The binder covers a short helix and nearby loops on its target, a VOC domain-containing protein from Micrococcales. This surface mixes phenylalanine rings with threonines and acidic side chains.

Target sequence: MATQVFVNLPTADLDRSKAFFEGIGWAIQPNFTDENAACILVDENIYLMVLTPTFYATFTDKTIIDPSTHLQVQTAFSRDSREDVDAMLEKVLAAGGAEPRPAQDMGFMYARDFEDPDGNWFSAMWMDPKAAEQGPEAFMAEQEQQASGLGHA

Starting sequence of the 86-residue minibinder: MPFFFSVDNPNATAEERRGQFRRFLRPVREHPGDEALRRAAREYLRRVAAYVRENGPAGAAEFDPDEVRALLALVGMEDYLRDFFR

Predicted starting complex, target first:
């Protein structure tokens, strides 16, 4: 049995949020969705729950943040390629999301951030599999050594 | 399914059940026009009333009488007062 993750995020407009996430290709789970909360399938065992702030406030004495001005969490999702990152961002922008900062391209990784219409912050990222295994410093050092050509055939 | 209502969680304490009641009361009082929240609060109160019926006077005593009256009134469920007070 695999562990599942459910990430709870606030939304000021549940229907708008549902339309956005459907528009980027993530299915609404109707059996866990009502007028106060929607369950969104991101991938096998990975879910978002978007909740109205007043209903979310019934869970805790803590303040439910407004994502347009406060950050609860940045949620990063891996993608299979640089092209897949760009394809996801095309869907995000078409569905009414935003890109809050320029793309990050570090050679060993490529990331584009996005916000849903409420301002909840996400990242779509690709990492070179070698960099993921050995770490970015070791990967970049190996890349520099190979580029110099010293001692190699 | 995760338990969203403490009265449905067999591991919840009386303090947790009272705490959740308060956490429904506050946003309902502050947002009287939020009809979706009011409907969720009514569903919650039906489950609390069932819990009180199943647990008798000890279950009823877990909740503050003034808070019970306030929340029932805010959501139009004053007929449920008899489940909480005998």
């Amino acid at each position: 049995m695999a562990t599942q993750v459910f990430v709870n995020l606030p939304t000021a407009d549940l229907d708008r949020s549902k339309a956005f996430f459907e528009g980027i290709g993530w299915a609404i789970q109707p059996n866990f969705t009502d007028e106060n909360a929607a369950c969104i399938l991101v991938d096998e065992n990975i879910y978002l729950m978007v909740l109205t702030p007043t209903f979310y406030a019934t869970f805790t004495d803590k303040t439910i943040i407004d994502p347009s001005t406060h950050l609860q969490v940045q949620t990063a999702f891996s993608r299979d390629s640089r092209e897949d990152v760009d394809a996801m961002l095309e869907k995000v922008l078409a569905a009414g999301g935003a890109e809050p900062r320029p793309a990050q391209d570090m050679g060993f990784m490529y990331a584009r951030d996005f916000e849903d219409p409420d301002g909840n912050w996400f990242s779509a990222m690709w990492m070179d599999p070698k960099a993921a295994e050995q770490g970015p410093e070791a990967f970049m050092a190996e890349q520099e050594q190979q580029a110099s050509g010293l001692g190699h055939a | 399914m995760p338990f969203f209502f403490s009265v449905d969680n067999p591991n919840a304490t009386a303090e947790e059940r009272r705490g959740q009641f308060r956490r429904f009361l506050r946003p309902v009082r502050e947002h009287p026009g939020d009809e979706a929240l009011r409907r969720a609060a009514r569903e919650y109160l039906r489950r609390v009333a069932a819990y009180v019926r199943e647990n008798g006077p000890a279950g009823a005593a877990e909740f503050d009488p003034d808070e019970v009256r306030a929340l029932l009134a805010l959501v139009g469920m004053e007929d449920y007062l008899r489940d909480f007070f005998r």

All structures and binding effects here are inferred by computation, not observed in experiments. Each mutant is made from the parent, meaning the best design so far, and compared with it. Residues belong to the binder unless marked as the target's.

## D34N with A40T

Loop residue Asp34 hydrogen-bonds to target Thr54, and Ala40 in helix 2 rests against target Phe55. Is the D34N, A40T mutant predicted to be the better binder?

No, it is predicted to be worse, with no reliable placement on the target. A weakened hydrogen bond or crowding at position 40 could be responsible.

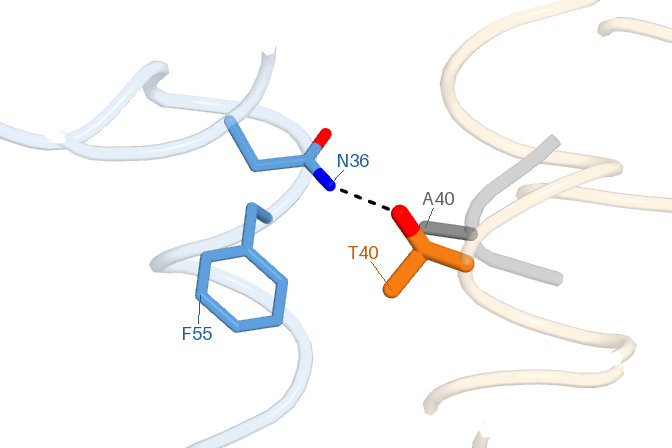
A40T beside target Asn36 and Phe55, with the old side chain gray, the new one orange and target residues blue. Throughout, dashed lines are the polar contacts of just the one model drawn; the text goes by what most predictions agree on, which may be fewer bonds.

## A40V

A40V changes only the alanine that touches target Phe55. Would this swap make binding worse or better?

Worse, by prediction, and the bound arrangement is uncertain. Valine and threonine both branch close to the backbone, so this position may lack room for them.

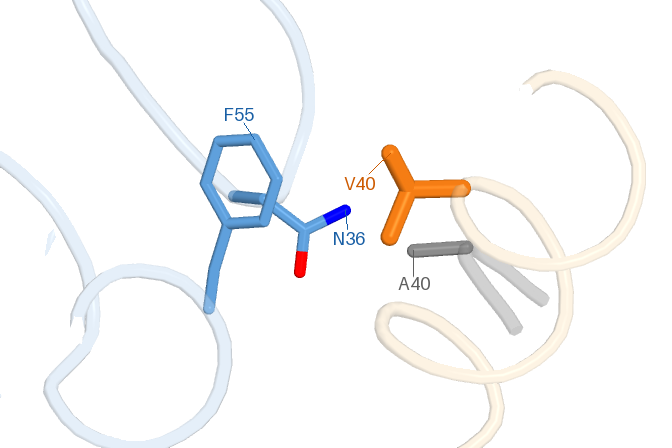
A40V with target Asn36 and Phe55.

## L37V

Leu37 in helix 2 lies against target Thr54. Is the L37V mutant expected to bind less or more tightly than the parent?

Less tightly, in the model, which settles on no dependable complex. The shorter valine may fail to reach the target, and it is also less suited to a helix.

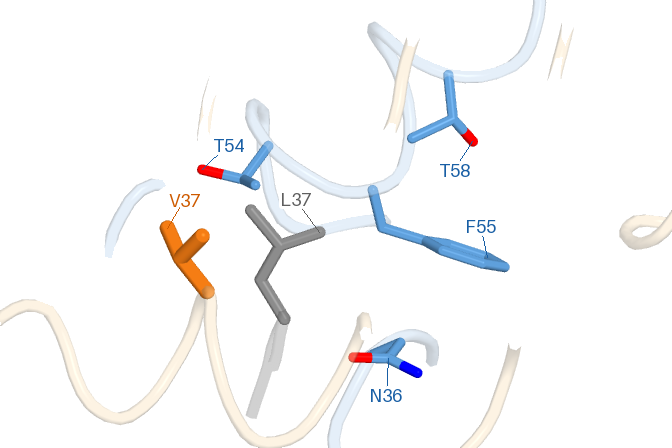
L37V with target Asn36, Thr54, Phe55 and Thr58.

## R23Y

Arg23 in helix 1 hydrogen-bonds to the backbone of target Thr58 and lies along target Thr58, Thr60 and Asp61. Is R23Y harmful to predicted binding?

Yes, and the mutant cannot be placed with confidence. A rigid, neutral ring probably cannot replace a flexible, positive hydrogen-bond donor beside this acidic loop.

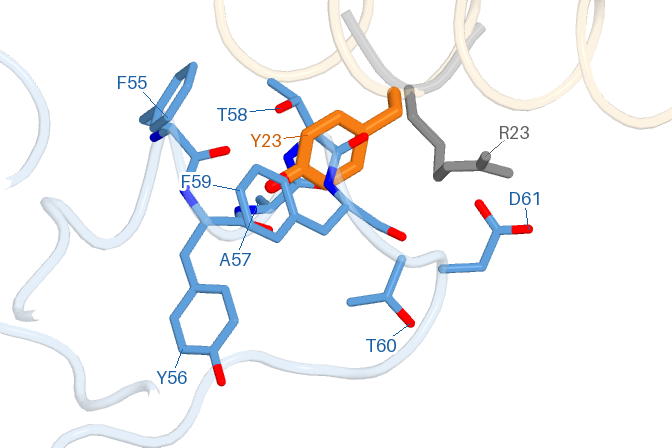
R23Y laid onto the earlier design's pose, with target residues Phe55 through Asp61.

## P27N

Pro27 in helix 1 only grazes target Thr54 and Thr58. Is the P27N mutant predicted to be the better binder?

Yes, far better, and it becomes the parent. Asn27 hydrogen-bonds to the backbone of target Thr54. Elsewhere, Phe4 settles against target Ala37, Met49 and Phe55, while Arg26 loses its bond to the backbone of target Thr60. The gain may come from the new contacts, from relieving the helix of a proline, or both.

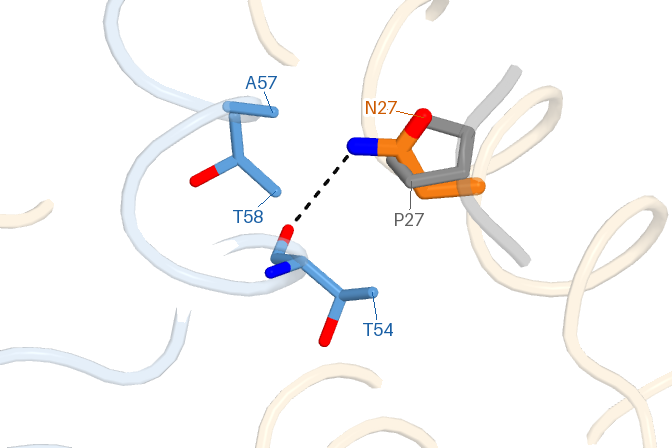
P27N with target Thr54, Ala57 and Thr58.

## F5Y

Phe5, in the binder's N-terminal loop, touches target Phe55. Would adding a hydroxyl through F5Y weaken or strengthen binding?

Neither: the prediction is about the same, and the parent stays. Tyr5 keeps the ring contact, Gln20 gains a hydrogen bond to target Thr58, and Met1 leaves target Met49. The shared six-membered ring seems to be what matters.

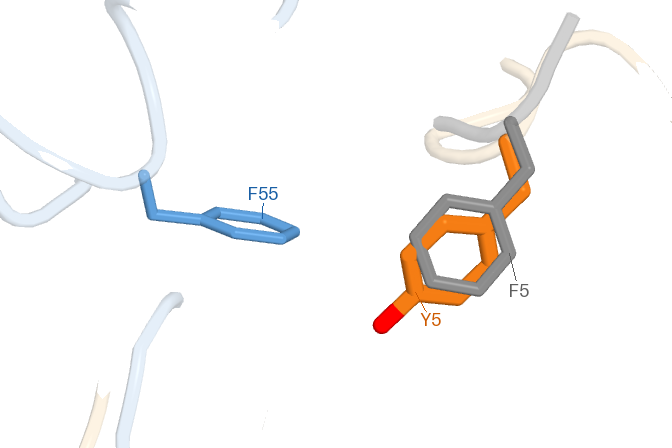
F5Y with target Phe55.

## A36H

Ala36 in helix 2 touches target Glu35, and its backbone hydrogen-bonds to target Asn36. Should we expect the A36H mutant to bind less or more tightly?

Less tightly, as computed. His36 keeps both interactions and Arg23 adds contact with target Phe59, so the contacts do not explain the decline.

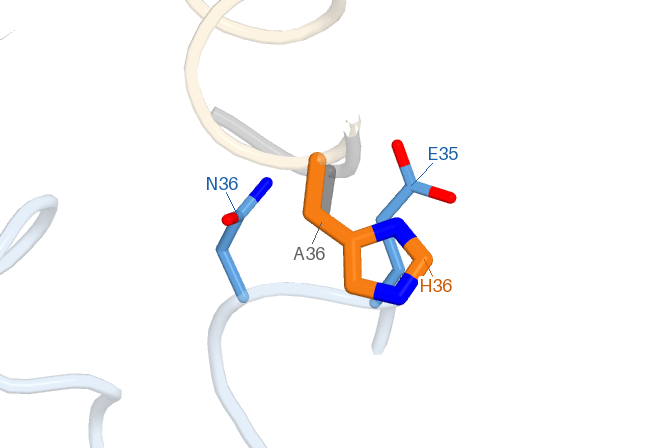
A36H with target Glu35 and Asn36.

## F5W with N27V

In the parent, Phe5 meets target Phe55 and Asn27 bonds to the backbone of target Thr54. Does combining F5W and N27V harm predicted binding?

Yes, it does. Trp5 lies against target Phe59 instead, Val27 touches target Thr54 without the hydrogen bond, and Phe4 loses target Ala37, Met49 and Phe55. The larger ring may dislodge its neighbor, though this mutant cannot separate the swaps.

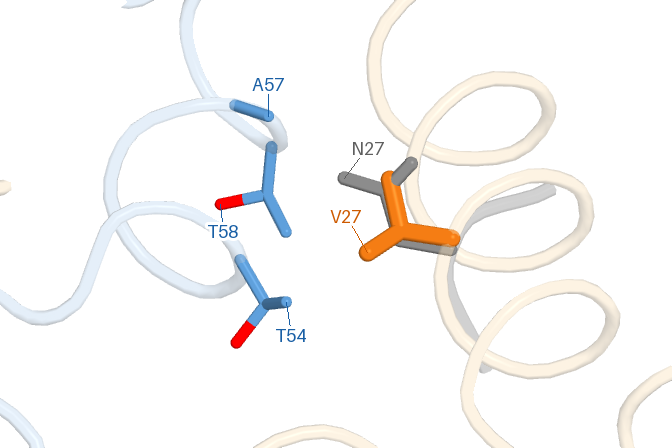
N27V with target Thr54, Ala57 and Thr58.

## A36Y

A36Y puts a phenol ring where Ala36 meets target Glu35 and Asn36. Is this mutant predicted to be the better binder?

No, it is predicted to be far worse. Tyr36 retains the alanine's interactions, but Arg39 no longer nestles against target Glu35. Together with the histidine result, this suggests that bulk is unwelcome beside this target loop.

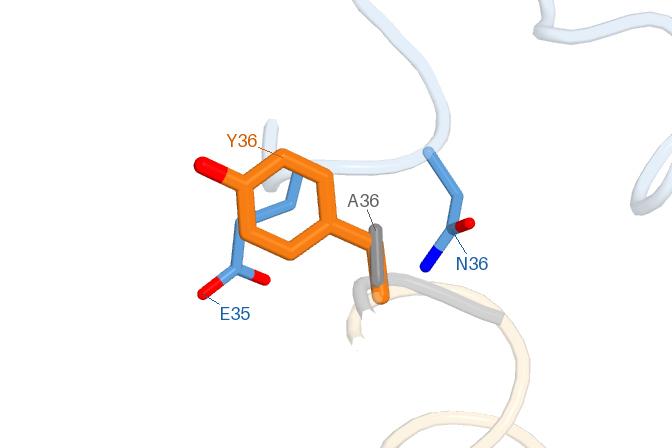
A36Y with target Glu35 and Asn36.

## L37M

L37M replaces the leucine against target Thr54 with a longer, unbranched side chain. Would binding be worse or better?

Worse, according to the prediction. Met37 still touches target Thr54, but Ala36 loses its backbone bond to target Asn36, and Phe4 leaves target Ala37. Since valine also falls short, leucine's particular shape may help seat helix 2.

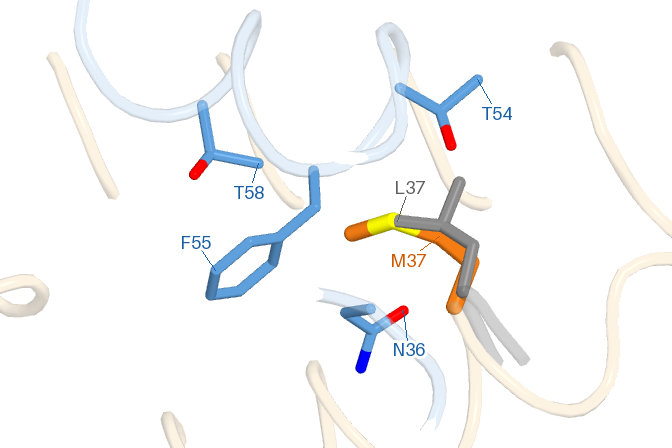
L37M with target Asn36, Thr54, Phe55 and Thr58.

## F24S

Phe24 in helix 1 presses against target Phe55 and Thr58. Is the F24S mutant expected to hold the target less or more tightly?

Far less tightly, in the model, and no trustworthy bound arrangement emerges. Small, polar serine probably leaves a hollow where the ring supports the interface.

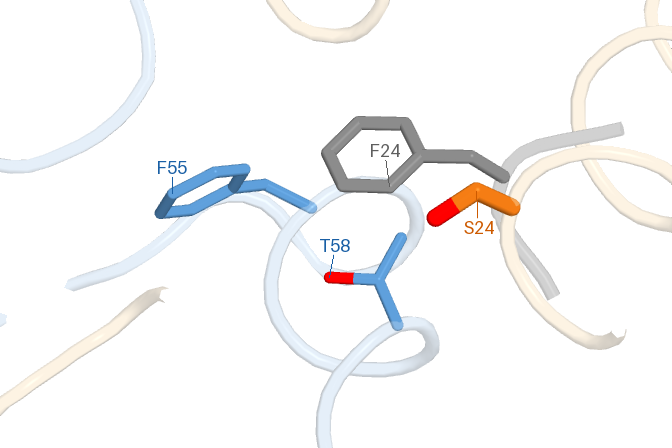
F24S with target Phe55 and Thr58.

## N27V with A40G

Asn27 bonds to the backbone of target Thr54, while Ala40 touches target Phe55. Is pairing N27V with A40G harmful to binding?

No, it is predicted to help, and both swaps pass into the new parent. Val27 rests against target Thr54 and Ala57, and Gly40 just brushes target Asn36. Arg23 gains target Phe59, while Gln20 loses target Thr58 and Phe24 loses target Phe55.

The asparagine's hydrogen bond is thus dispensable in this setting. Valine's nonpolar contact may replace it, and glycine may relieve crowding, but neither swap can be credited alone.

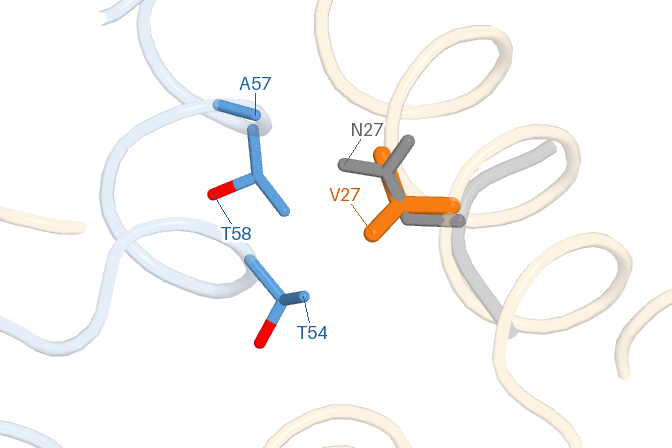
N27V with target Thr54, Ala57 and Thr58.

## R23M

Arg23 now runs along target Thr58 through Asp61, bonding to the former's backbone and forming a salt bridge with the latter. Is the R23M mutant predicted to bind better?

No, far worse, with its position on the target uncertain. Methionine is long and flexible but has neither charge nor a side-chain hydrogen-bond donor. As with tyrosine, losing arginine's charged tip is the likely cost.

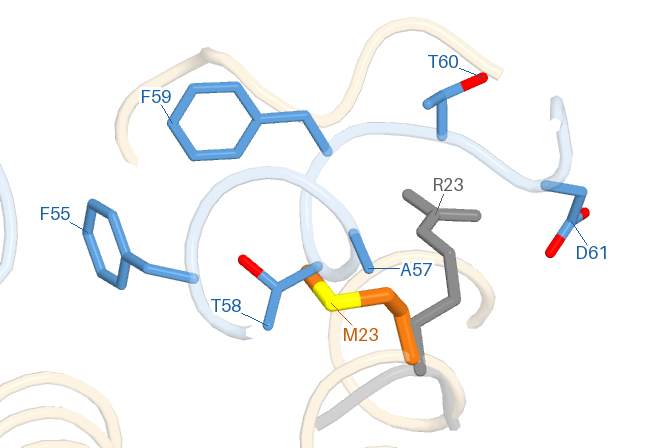
R23M laid onto the earlier design's pose, with target Phe55 and Ala57 through Asp61.

## F5W

Phe5 still meets target Phe55 in this parent. Would F5W on its own make binding worse or better?

Much worse, as computed. Trp5 keeps that contact and Phe3 gains target Phe32, but Pro2 loses target Phe6, and Glu43 comes close to target Asp34. The bulkier ring may shift the binder, bringing these two negative charges together.

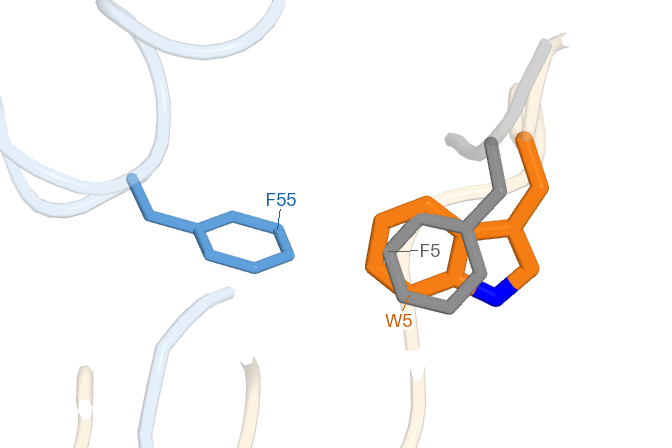
F5W with target Phe55.

## P2M

Pro2, in the N-terminal loop, sits against target Phe6. Is the P2M mutant expected to bind less or more tightly than the parent?

Far less tightly, by prediction. Met2 finds no lasting contact and Met1 also loses target Phe6, although Phe4 gains target Leu51. Proline's rigidity plausibly holds this end of the chain in place.

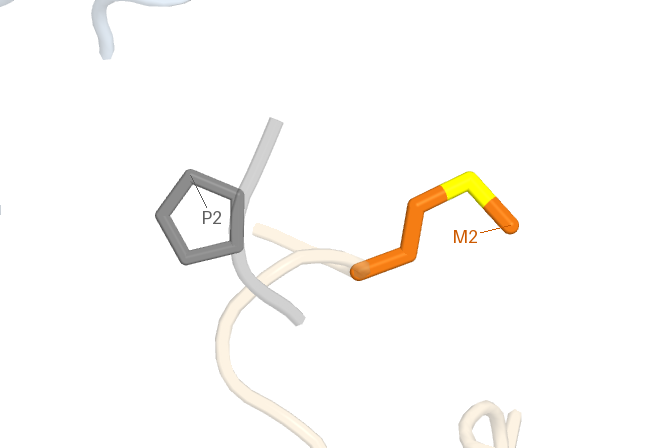
P2M, with the old binder laid onto the new pose and no target residue near enough to draw.

## P2W with A36K

Pro2 touches target Phe6, and Ala36 meets target Glu35 and Asn36. Are P2W and A36K together detrimental to predicted binding?

Yes, severely. Trp2 has no stable partner, Met1 leaves target Phe6, and Glu43 approaches the like-charged target Asp34, though Phe24 regains target Phe55. Lys36 keeps the alanine's interactions without adding a salt bridge. Earlier single swaps at both positions suggest that either change could contribute.

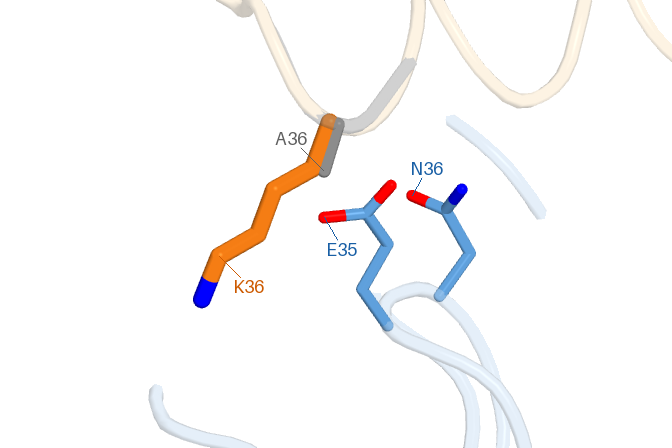
A36K with target Glu35 and Asn36.

## F4S with R26Y

Loop residue Phe4 nests among target Ala37, Met49, Phe55 and Phe59, whereas Arg26 in helix 1 only skims target Ala57, Thr60 and Asp61. Is the F4S, R26Y mutant predicted to be the better binder?

No, far worse. Ser4 keeps only target Phe59, and Tyr26 makes no consistent contact. Met1 and Pro2 lose target Phe6, with Pro2 now touching target Phe32. Emptying the hydrophobic patch is a plausible cause, but the effect of R26Y cannot be separated.

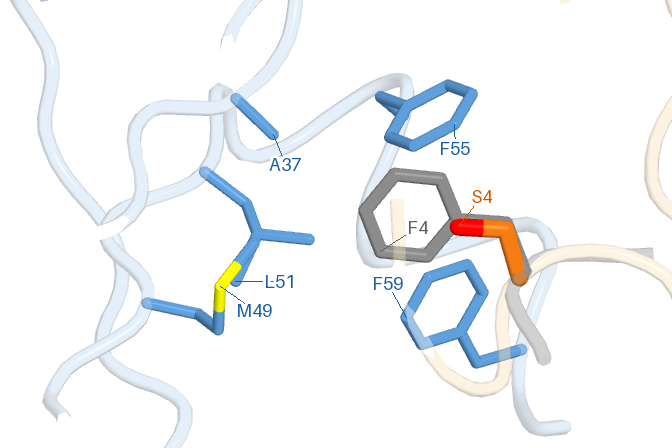
F4S with target Ala37, Met49, Leu51, Phe55 and Phe59.

## F5W with S6A

Phe5 touches target Phe55, while its loop neighbor Ser6 has no persistent target contact. Would F5W with S6A weaken or strengthen binding?

The pair is predicted to weaken it greatly. Trp5 moves to target Phe59, Ala6 stays unengaged, Phe4 loses target Ala37, Met49 and Phe55, and Glu43 nears target Asp34. F5W alone is similarly costly in this parent, so tryptophan is probably explanation enough.

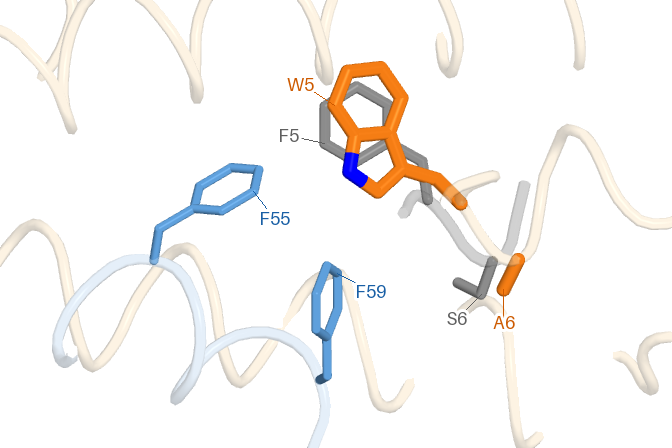
F5W and S6A with target Phe55 and Phe59.

## F5N

F5N trades the ring against target Phe55 for a small amide. Is this mutant expected to bind less or more tightly?

Far less tightly, in the model. Asn5 has no firm contact, Met1 and Pro2 leave target Phe6, and Arg23 loses its salt bridge to target Asp61, although Phe4 gains target Leu51. Position 5 appears to need a ring about the size of phenylalanine's.

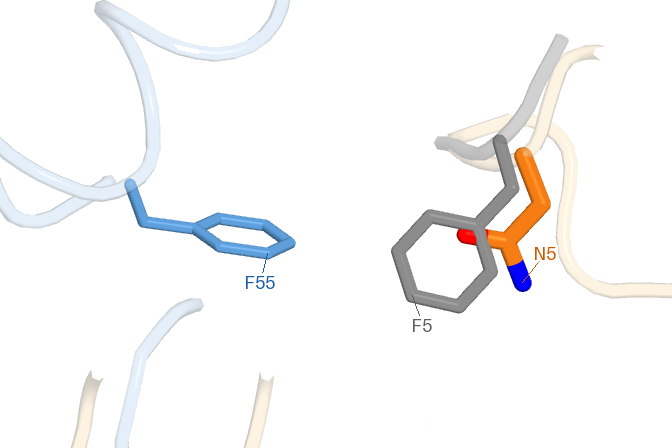
F5N with target Phe55.

## What this target wants

The best design overall is the N27V, A40G mutant, which differs from the start by P27V and A40G. It is predicted to bind far better than the starting design, with a confidently modelled interface.

Final sequence: MPFFFSVDNPNATAEERRGQFRRFLRVVREHPGDEALRRGAREYLRRVAAYVRENGPAGAAEFDPDEVRALLALVGMEDYLRDFFR

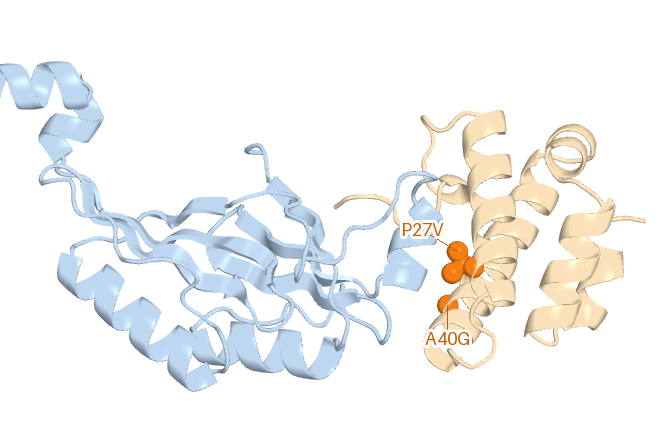
The whole final complex, with the target pale blue, the binder pale orange and side chains that differ from the start as orange spheres.

The predictions favor an N-terminal loop that covers the target's hydrophobic residues: Met1 and a rigid Pro2 against target Phe6, Phe4 among target Ala37, Met49, Phe55 and Phe59, and phenylalanine or tyrosine at position 5.

Along the target helix, they favor aromatic Phe24, leucine at 37, and asparagine or valine over proline at 27, with valine's gain seen only alongside Gly40. His31 and Asp34 also meet target Thr54. Arginines face the target's acids: Arg22 and Arg23 pair with target Asp61, and Arg39 with target Glu35, though only Arg23 is tested by swaps.

The predictions argue against neutral replacements for Arg23, bulk at 36, branching at 40, tryptophan at 5, large side chains in place of Pro2, and small polar residues in place of the interface phenylalanines.